# Fitting a minibinder to RNA pyrophosphohydrolase

The site considered here on RNA pyrophosphohydrolase mixes positively charged arginines and lysines with a tryptophan and other nonpolar side chains. Covering such a surface poses a chemical problem: excluding water favors nonpolar contact but is costly for any charge left without a partner.

Target sequence: MIDGDGFRPNVGIVICNRNGQVLWARRYGQHSWQFPQGGVDDGETPEQAMFRELYEEIGLKQDDVTILATSRNWLKYRLPKRLIRWESKPVCIGQKQKWFLLRLDAAKEACIQFGCHGQPEFDDWRWVSYWYPVRQVVSFKREVYRRVMKEFAAIAMPYLPPVAKKEPRRKGYR

Starting design, a 64-residue helical minibinder: MSLSDLARSYEPFIEDALENGPRTEAQYRHADEYFDLLFDLEEEGEPAPPELFTRLAQIIYEMR

The two are predicted to dock like this:
């Protein structure tokens, strides 16, 4: 339901691994990539909406992930003026989003599945470095992505070695 | 003052927090301001190491 200021409630999902990376998904039939997101239906809590969207868009079930954090505040973005339908009642001028940080372990990557409930929202996915999405997302979402990633960084990456003192060495997975 | 000069002016105030962790509200605020300046600089073609953004974000949201 659009609120009194014209914002539609929505949820966004950041899925991380243990290597400082986040899941980045390509919109079906398009060149654009984004985090999973979707509207909050009437009668849903944001968490209920988040798990519904997680399954519908990515095929992951509640037991496949761990919730690490939720954003403290609703984060708003405005639609570009050309996308606003001024004739609508009520007029929607933007979205307000509650964000969730989830952990997906390597053993559960095989559970990712598009199209498990009709027309898929996404058709590809990959791990990208933690800050990459802030640089790549469409411009009107960029401020929200920056705020989300800033808030979740300490939890998604609880410790990194000092940048200036990490010496190159072989690691099993790196 | 250029954006680069402004961001550089934060470096003396950030060094202690980066090395020893934040202890004052001013250090938290400076880290938050510096983070945003670095992203603005990156959009202007002056990138910073990803690890610096991560470290600043950890400082900003460290349990207090």
């Amino acid at each position: 339901m659009i609120d009194g200021d014209g914002f539609r409630p929505n949820v966004g999902i950041v899925i991380c691994n243990r290597n400082g990376q986040v899941l980045w998904a390509r919109r079906y039939g398009q060149h654009s990539w984004q985090f999973p997101q979707g509207g909050v239906d009437d009668g849903e809590t944001p968490e209920q909406a988040m798990f519904r969207e997680l399954y519908e868009e990515i095929g992951l079930k509640q037991d496949d992930v761990t919730i690490l954090a939720t954003s403290r505040n609703w984060l708003k973005y405005r639609l570009p003026k050309r996308l606003i339908r001024w004739e609508s009642k009520p007029v929607c001028i933007g979205q307000k989003q509650k964000w969730f940080l989830l952990r997906l372990d390597a053993a559960k990557e095989a559970c990712i599945q598009f199209g498990c409930h009709g027309q898929p929202e996404f058709d590809d996915w990959r791990w990208v470095s933690y800050w990459y999405p802030v640089r790549q997302v469409v411009s009107f979402k960029r401020e929200v992505y920056r705020r989300v990633m800033k808030e979740f960084a300490a939890i998604a990456m609880p410790y990194l070695p000092p940048v200036a003192k990490k010496e190159p060495r072989r690691k099993g997975y790196r | 003052m250029s954006l680069s000069d402004l961001a550089r002016s934060y470096e003396p105030f950030i060094e202690d927090a980066l090395e020893n962790g934040p202890r004052t509200e001013a250090q938290y605020r400076h880290a938050d301001e510096y983070f945003d300046l670095l992203f603005d600089l990156e959009e202007e073609g002056e990138p910073a190491p990803p690890e610096l953004f991560t470290r600043l974000a950890q400082i900003i949201y460290e349990m207090r």

All structures and binding outcomes below were computed, not measured. Each round altered the current lead, the best design up to that point. Mutations were always in the binder; residues numbered above 64 belong to the target.

## Round 1: glutamate in place of Phe35, valine in place of Phe53

Phe35, in binder helix 2, lay against the target's Trp131, Arg146 and Lys150; Phe53, in helix 3, also met Trp131. This variant was predicted to bind far less tightly than the starting design and was dropped. No reliable binding arrangement emerged, perhaps because together the mutations stripped nonpolar cover from the tryptophan.

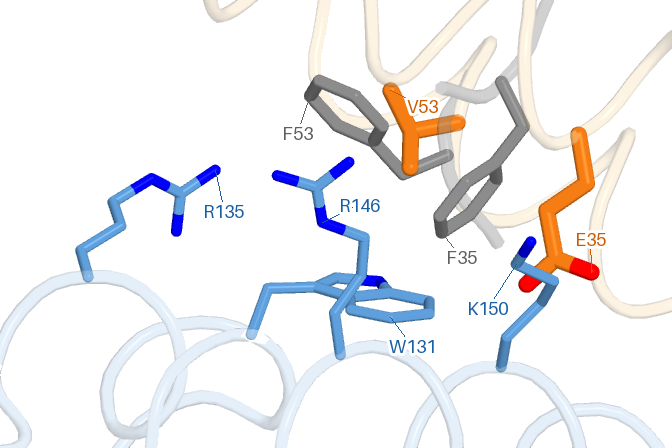
Glu35 and Val53, overlaid on the earlier pose near Trp131, Arg146 and Lys150, with old side chains gray, new ones orange and target residues blue. Throughout, dashed lines are the polar contacts of just the one model drawn; only those that persist from model to model count as bonds in the text.

## Round 2: leucine in place of Glu43, arginine in place of Gln58

Glu43, in helix 2, grazed Arg142 and Arg146. Gln58, in helix 3, rested on Ala154 and hydrogen-bonded to the Met157 backbone. The prediction was a better binder, which became the current lead.

The binder shifted. Leu43 packed against Arg142, while Arg58 retained the glutamine's contacts and reached Leu160. Binder Tyr61 moved from Lys150 and Glu151 to Ala154 and Ile155, and binder Arg64 approached the like-charged Arg72. Added packing plausibly explained the gain, though neither mutation could be credited alone.

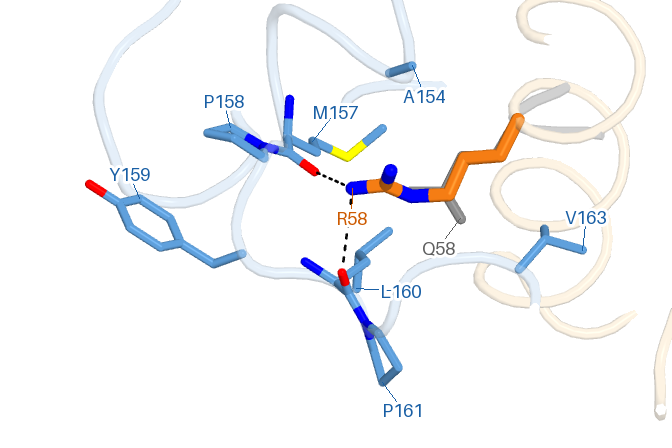
Arg58 near Ala154, Met157 and Leu160, with the old binder overlaid on the new pose.

## Round 3: tyrosine in place of both Gly21 and Phe35

Gly21 occupied a loop without lasting target contact, while Phe35 lay against Trp131, Arg146 and Lys150. When both tyrosines were introduced, predicted binding was greatly weakened, and the lead stood. The variant could not be placed reliably. The added hydroxyl at 35 may have crowded the interface, or the loop may have needed glycine's flexibility.

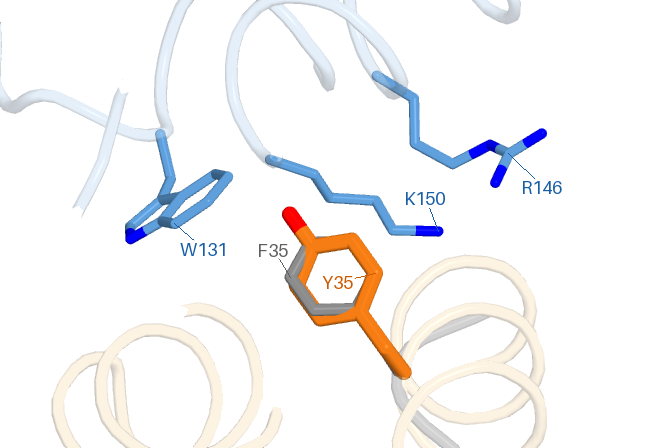
Tyr35, overlaid on the earlier pose beside Trp131, Arg146 and Lys150.

## Round 4: aspartate in place of Glu42, leucine in place of Ile60

Glu42, in helix 2, packed against Arg135 and formed a salt bridge with it; Ile60, in helix 3, only brushed Lys150. The pair probably left the binder holding the target more tightly, according to the prediction, and both were kept. The new residues preserved those contacts, and binder Arg64 stopped packing against Arg72. Easing that like-charge encounter may have helped, but the contacts offered no clear explanation.

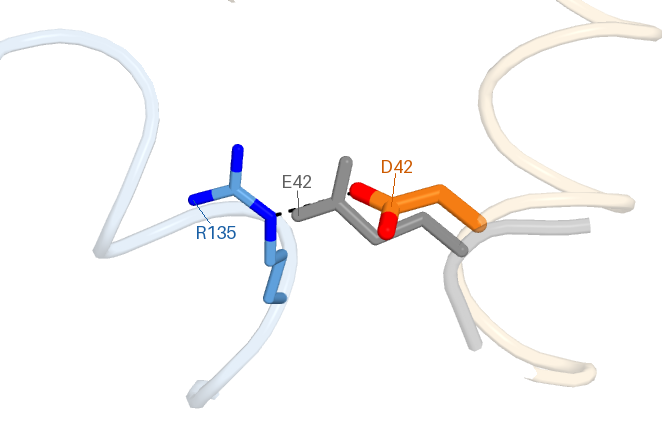
Aspartate in place of Glu42, beside Arg135.

## Round 5: valine in place of Glu15, lysine in place of Glu19

Neither glutamate, both in helix 1, touched the target consistently. For this binder, the mutations were predicted to be roughly neutral, and they were not retained. Val15 remained out of contact and Lys19 merely skimmed Ala164, Lys165 and Lys166, presumably too lightly to matter.

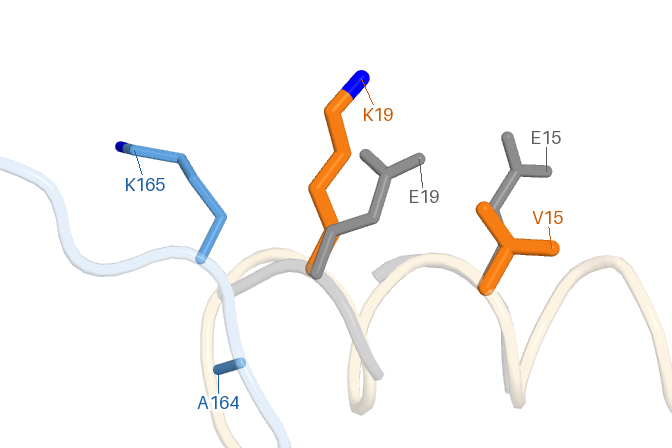
Lys19 and Val15 with Ala164 and Lys165, the old binder overlaid on the new pose.

## Round 6: threonine in place of Glu15, aspartate in place of Arg55

Glu15 had no regular partner, and Arg55, in helix 3, lightly touched Val163. Against the current lead, this variant likely lost on predicted binding, so it was set aside. Neither new residue held a contact, and binder Thr54 lost its packing against Leu160. A looser hold on that target loop was one possible cause.

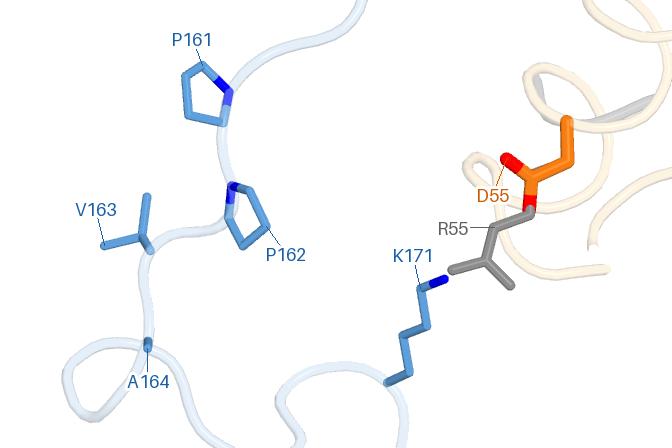
Aspartate in place of Arg55, near Pro162, Val163 and Ala164.

## Round 7: glutamine in place of Asp32

Asp32, in helix 2, formed a salt bridge with Lys150. The glutamine variant was predicted to bind much less tightly and was discarded. It found no dependable pose. Because this mutation came alone, it suggested that Lys150 needed a charged partner here, although glutamine's extra length may also have mattered.

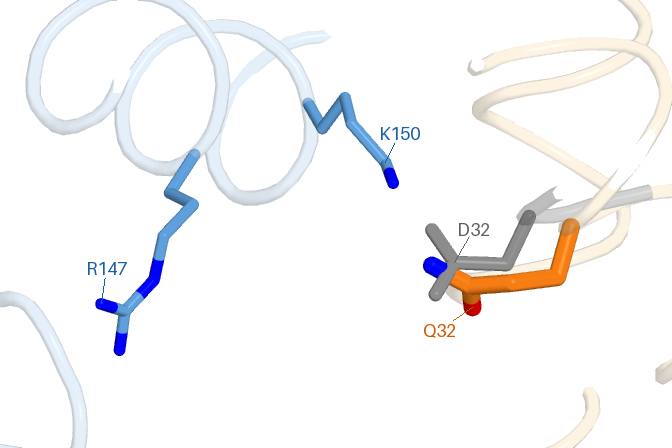
Glutamine in place of Asp32, near Arg147 and Lys150.

## Round 8: phenylalanine in place of Leu43, arginine in place of Leu60

Leu43 by now lay against both Arg135 and Arg142, and Leu60 grazed Lys150. The computed result was a far worse binder, leaving the lead unchanged. The pose moved, Phe43 packed only against Arg142, and Arg60 brushed Lys150. Either the bulky ring or the positive charge beside a lysine could have been responsible.

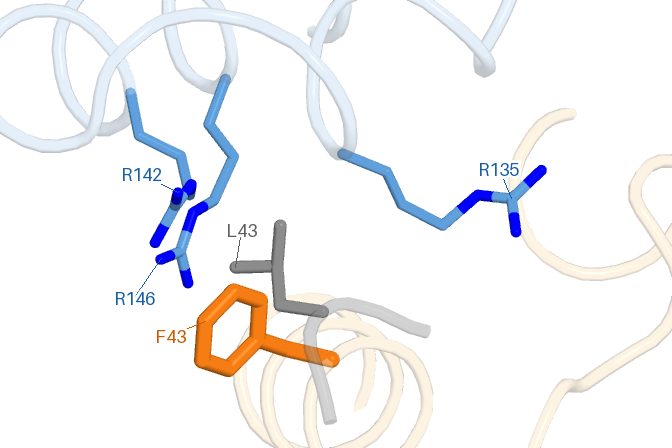
Phenylalanine in place of Leu43, among Arg135, Arg142 and Arg146.

## Round 9: arginine in place of Tyr61, glutamine in place of Arg64

Tyr61, in helix 3, covered Ala154 and Ile155; the terminal Arg64 sat near Arg72. With both mutations introduced, modelled binding weakened sharply, and neither was kept. Arg61 reached the same residues as tyrosine, and Gln64 just touched Arg72. Removing a like-charge pairing should have been favorable, so the likelier culprit was arginine's charge on a nonpolar patch.

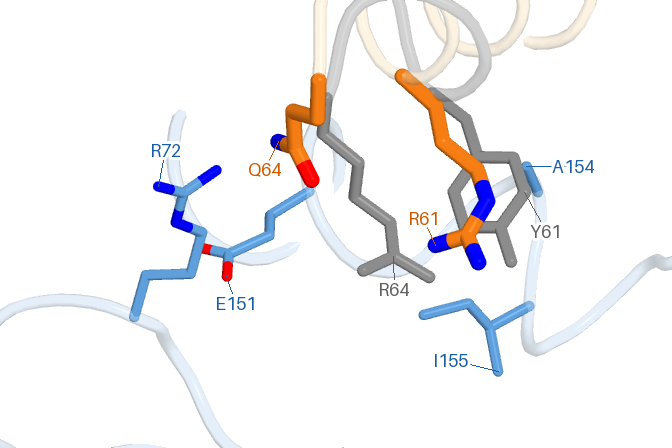
Arg61 and Gln64, near Arg72, Ala154 and Ile155.

## Round 10: glutamine in place of Glu15

Glu15 still lacked a steady target contact. Glutamine was predicted to leave the binder holding about as tightly, and the lead stayed. Gln15 made no lasting contact either, consistent with a position outside the interface.

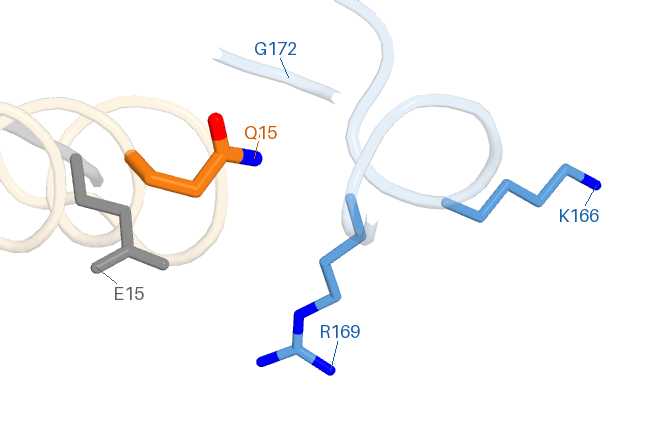
Glutamine in place of Glu15, with Lys166, Arg169 and Gly172.

## Round 11: arginine in place of Ala57, alanine in place of Arg58

Ala57, in helix 3, fitted against Trp131 and Lys150, while Arg58 hydrogen-bonded to the backbone of Met157 and Pro158. The exchange severely hindered predicted binding and was rejected. No trustworthy complex resulted. Arginine may have overfilled the space at 57, and alanine's side chain could not supply hydrogen bonds at 58.

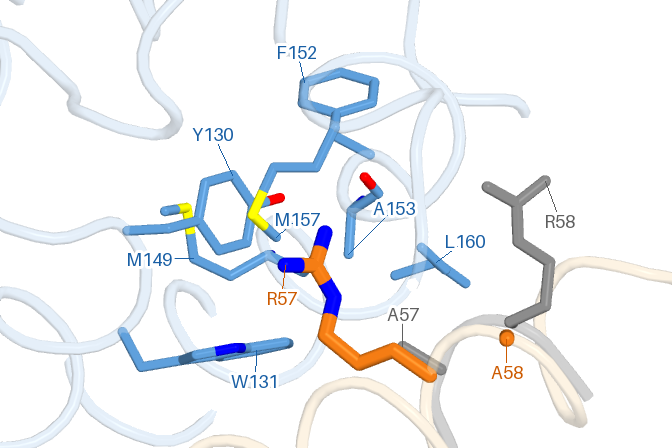
Arg57 and Ala58, overlaid on the earlier pose near Trp131, Ala153 and Met157.

## Round 12: glutamate in place of Asp32, arginine in place of Asp36

Both helix 2 aspartates paired with Lys150, and Asp36 also packed against and bridged to Arg146. Against the current lead, the variant was predicted to lose heavily and went no further. Its placement was uncertain. Charge reversal at 36 probably caused repulsion, although the longer acid at 32 could not be cleared of blame.

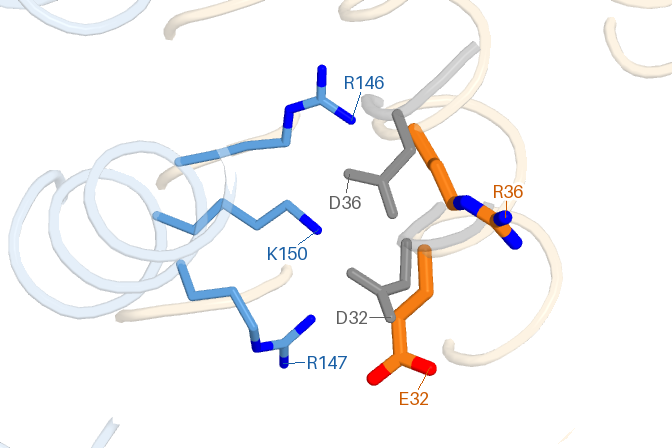
Glu32 and Arg36, overlaid on the earlier pose near Arg146, Arg147 and Lys150.

## Round 13: tyrosine in place of both Asp36 and Asp40

Asp36 formed salt bridges with Arg146 and Lys150, and Asp40, one helical turn along, with Arg146. The double tyrosine variant was expected to bind far less tightly and was abandoned. It lacked a credible pose, plausibly because bulky neutral rings could not replace the charge pairing.

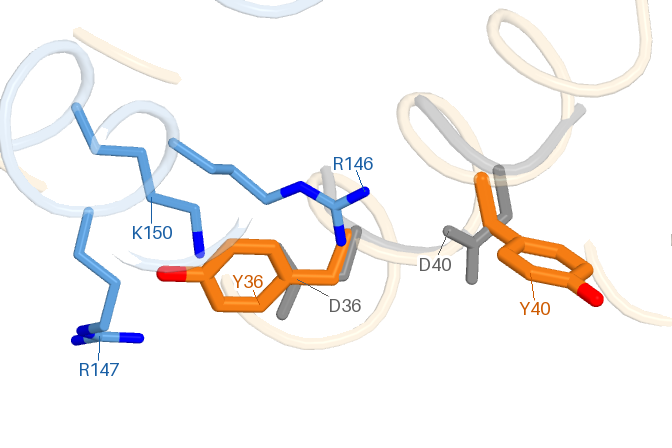
Tyr36 and Tyr40, overlaid on the earlier pose near Arg146, Arg147 and Lys150.

## Round 14: isoleucine in place of Phe35

Phe35 still lay against Trp131, Arg146 and Lys150. Isoleucine gave a better predicted binder, the new current lead.

The pose shifted, and Ile35 packed only against Lys150. Binder Phe39 gained contact with that lysine, while Asp36 lost its bridge to Arg146. A smaller nonpolar side chain may have let the helix seat more comfortably. The earlier glutamate and tyrosine, one charged and one larger, fitted this reading, though each came with another mutation.

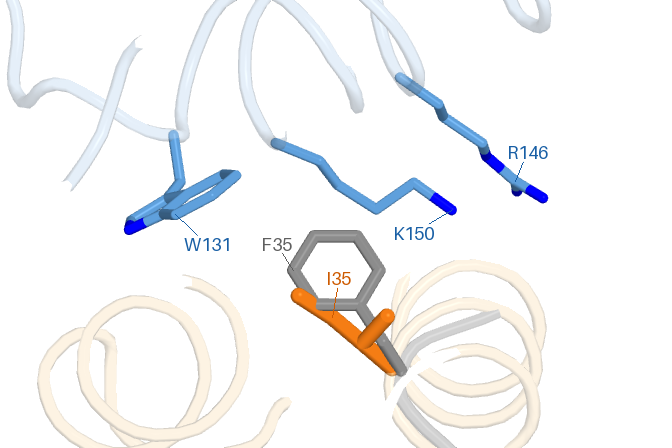
Isoleucine in place of Phe35, with Trp131, Arg146 and Lys150.

## Round 15: glutamate in place of Arg58

Arg58 rested on Ala154 and hydrogen-bonded to the backbone of Met157 and Leu160. When glutamate was introduced, predicted binding fell steeply, so arginine stayed. Glu58 kept only the Ala154 contact, and the binder moved, returning Tyr61 to Lys150 and Glu151. The likely reason was that a carboxylate, unlike arginine or glutamine, cannot donate hydrogen bonds to backbone carbonyls.

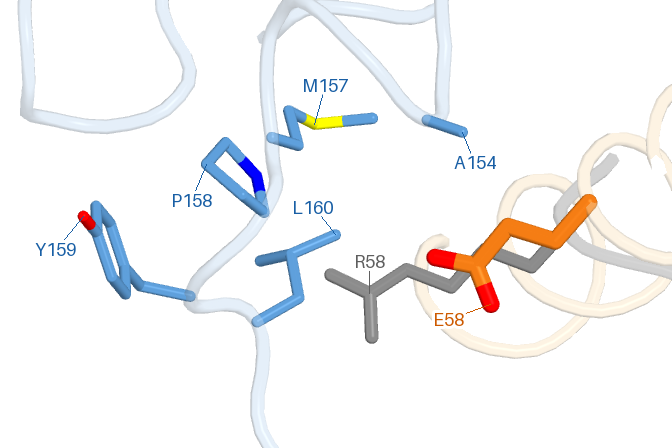
Glutamate in place of Arg58, near Ala154, Met157 and Leu160.

## Round 16: phenylalanine in place of Leu18, histidine in place of Tyr61

Leu18, in helix 1, had no persistent target contact; Tyr61 covered Ala154 and Ile155. The pair was predicted to leave the binder holding much less tightly and was not adopted. Phe18 stayed out of contact and His61 kept tyrosine's partners, so the contacts did not explain the loss. Histidine may have covered the patch less well, or phenylalanine may have disturbed the binder's fold.

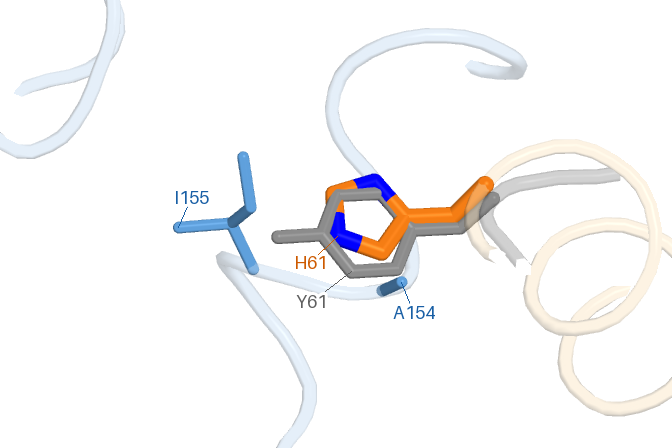
Histidine in place of Tyr61, beside Ala154 and Ile155.

## The final design and what the target wants

The best design came from round 14 and carried Ile35, Asp42, Leu43, Arg58 and Leu60. It was predicted to bind far better than the starting design, with a confidently modelled interface.

Final sequence: MSLSDLARSYEPFIEDALENGPRTEAQYRHADEYIDLLFDLDLEGEPAPPELFTRLARILYEMR

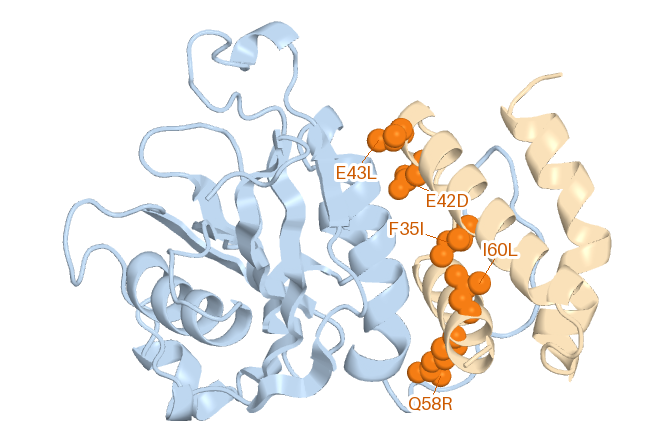
The final complex, with the target pale blue, the binder pale orange and side chains that differ from the start as orange spheres.

On binder helix 2, the predictions favor acids facing the target's positive charges: Asp32 and Asp36 for Lys150, Asp40 for Arg146, and Asp42 for Arg135. They favor nonpolar residues alongside, with isoleucine preferred to phenylalanine at 35 and leucine at 43. Phe39, Phe53, Thr54 and the small Ala57 surrounded the target's Trp131, though none was varied alone.

On helix 3, they favor a long hydrogen-bond donor at 58 for the backbone around Met157, and tyrosine at 61 over Ala154 and Ile155. They argue most directly against neutralizing position 32 or placing an acid at 58. Paired mutations also cautioned against positive charge at 36, 57, 60 or 61, and against aromatic rings at 36, 40 or 43.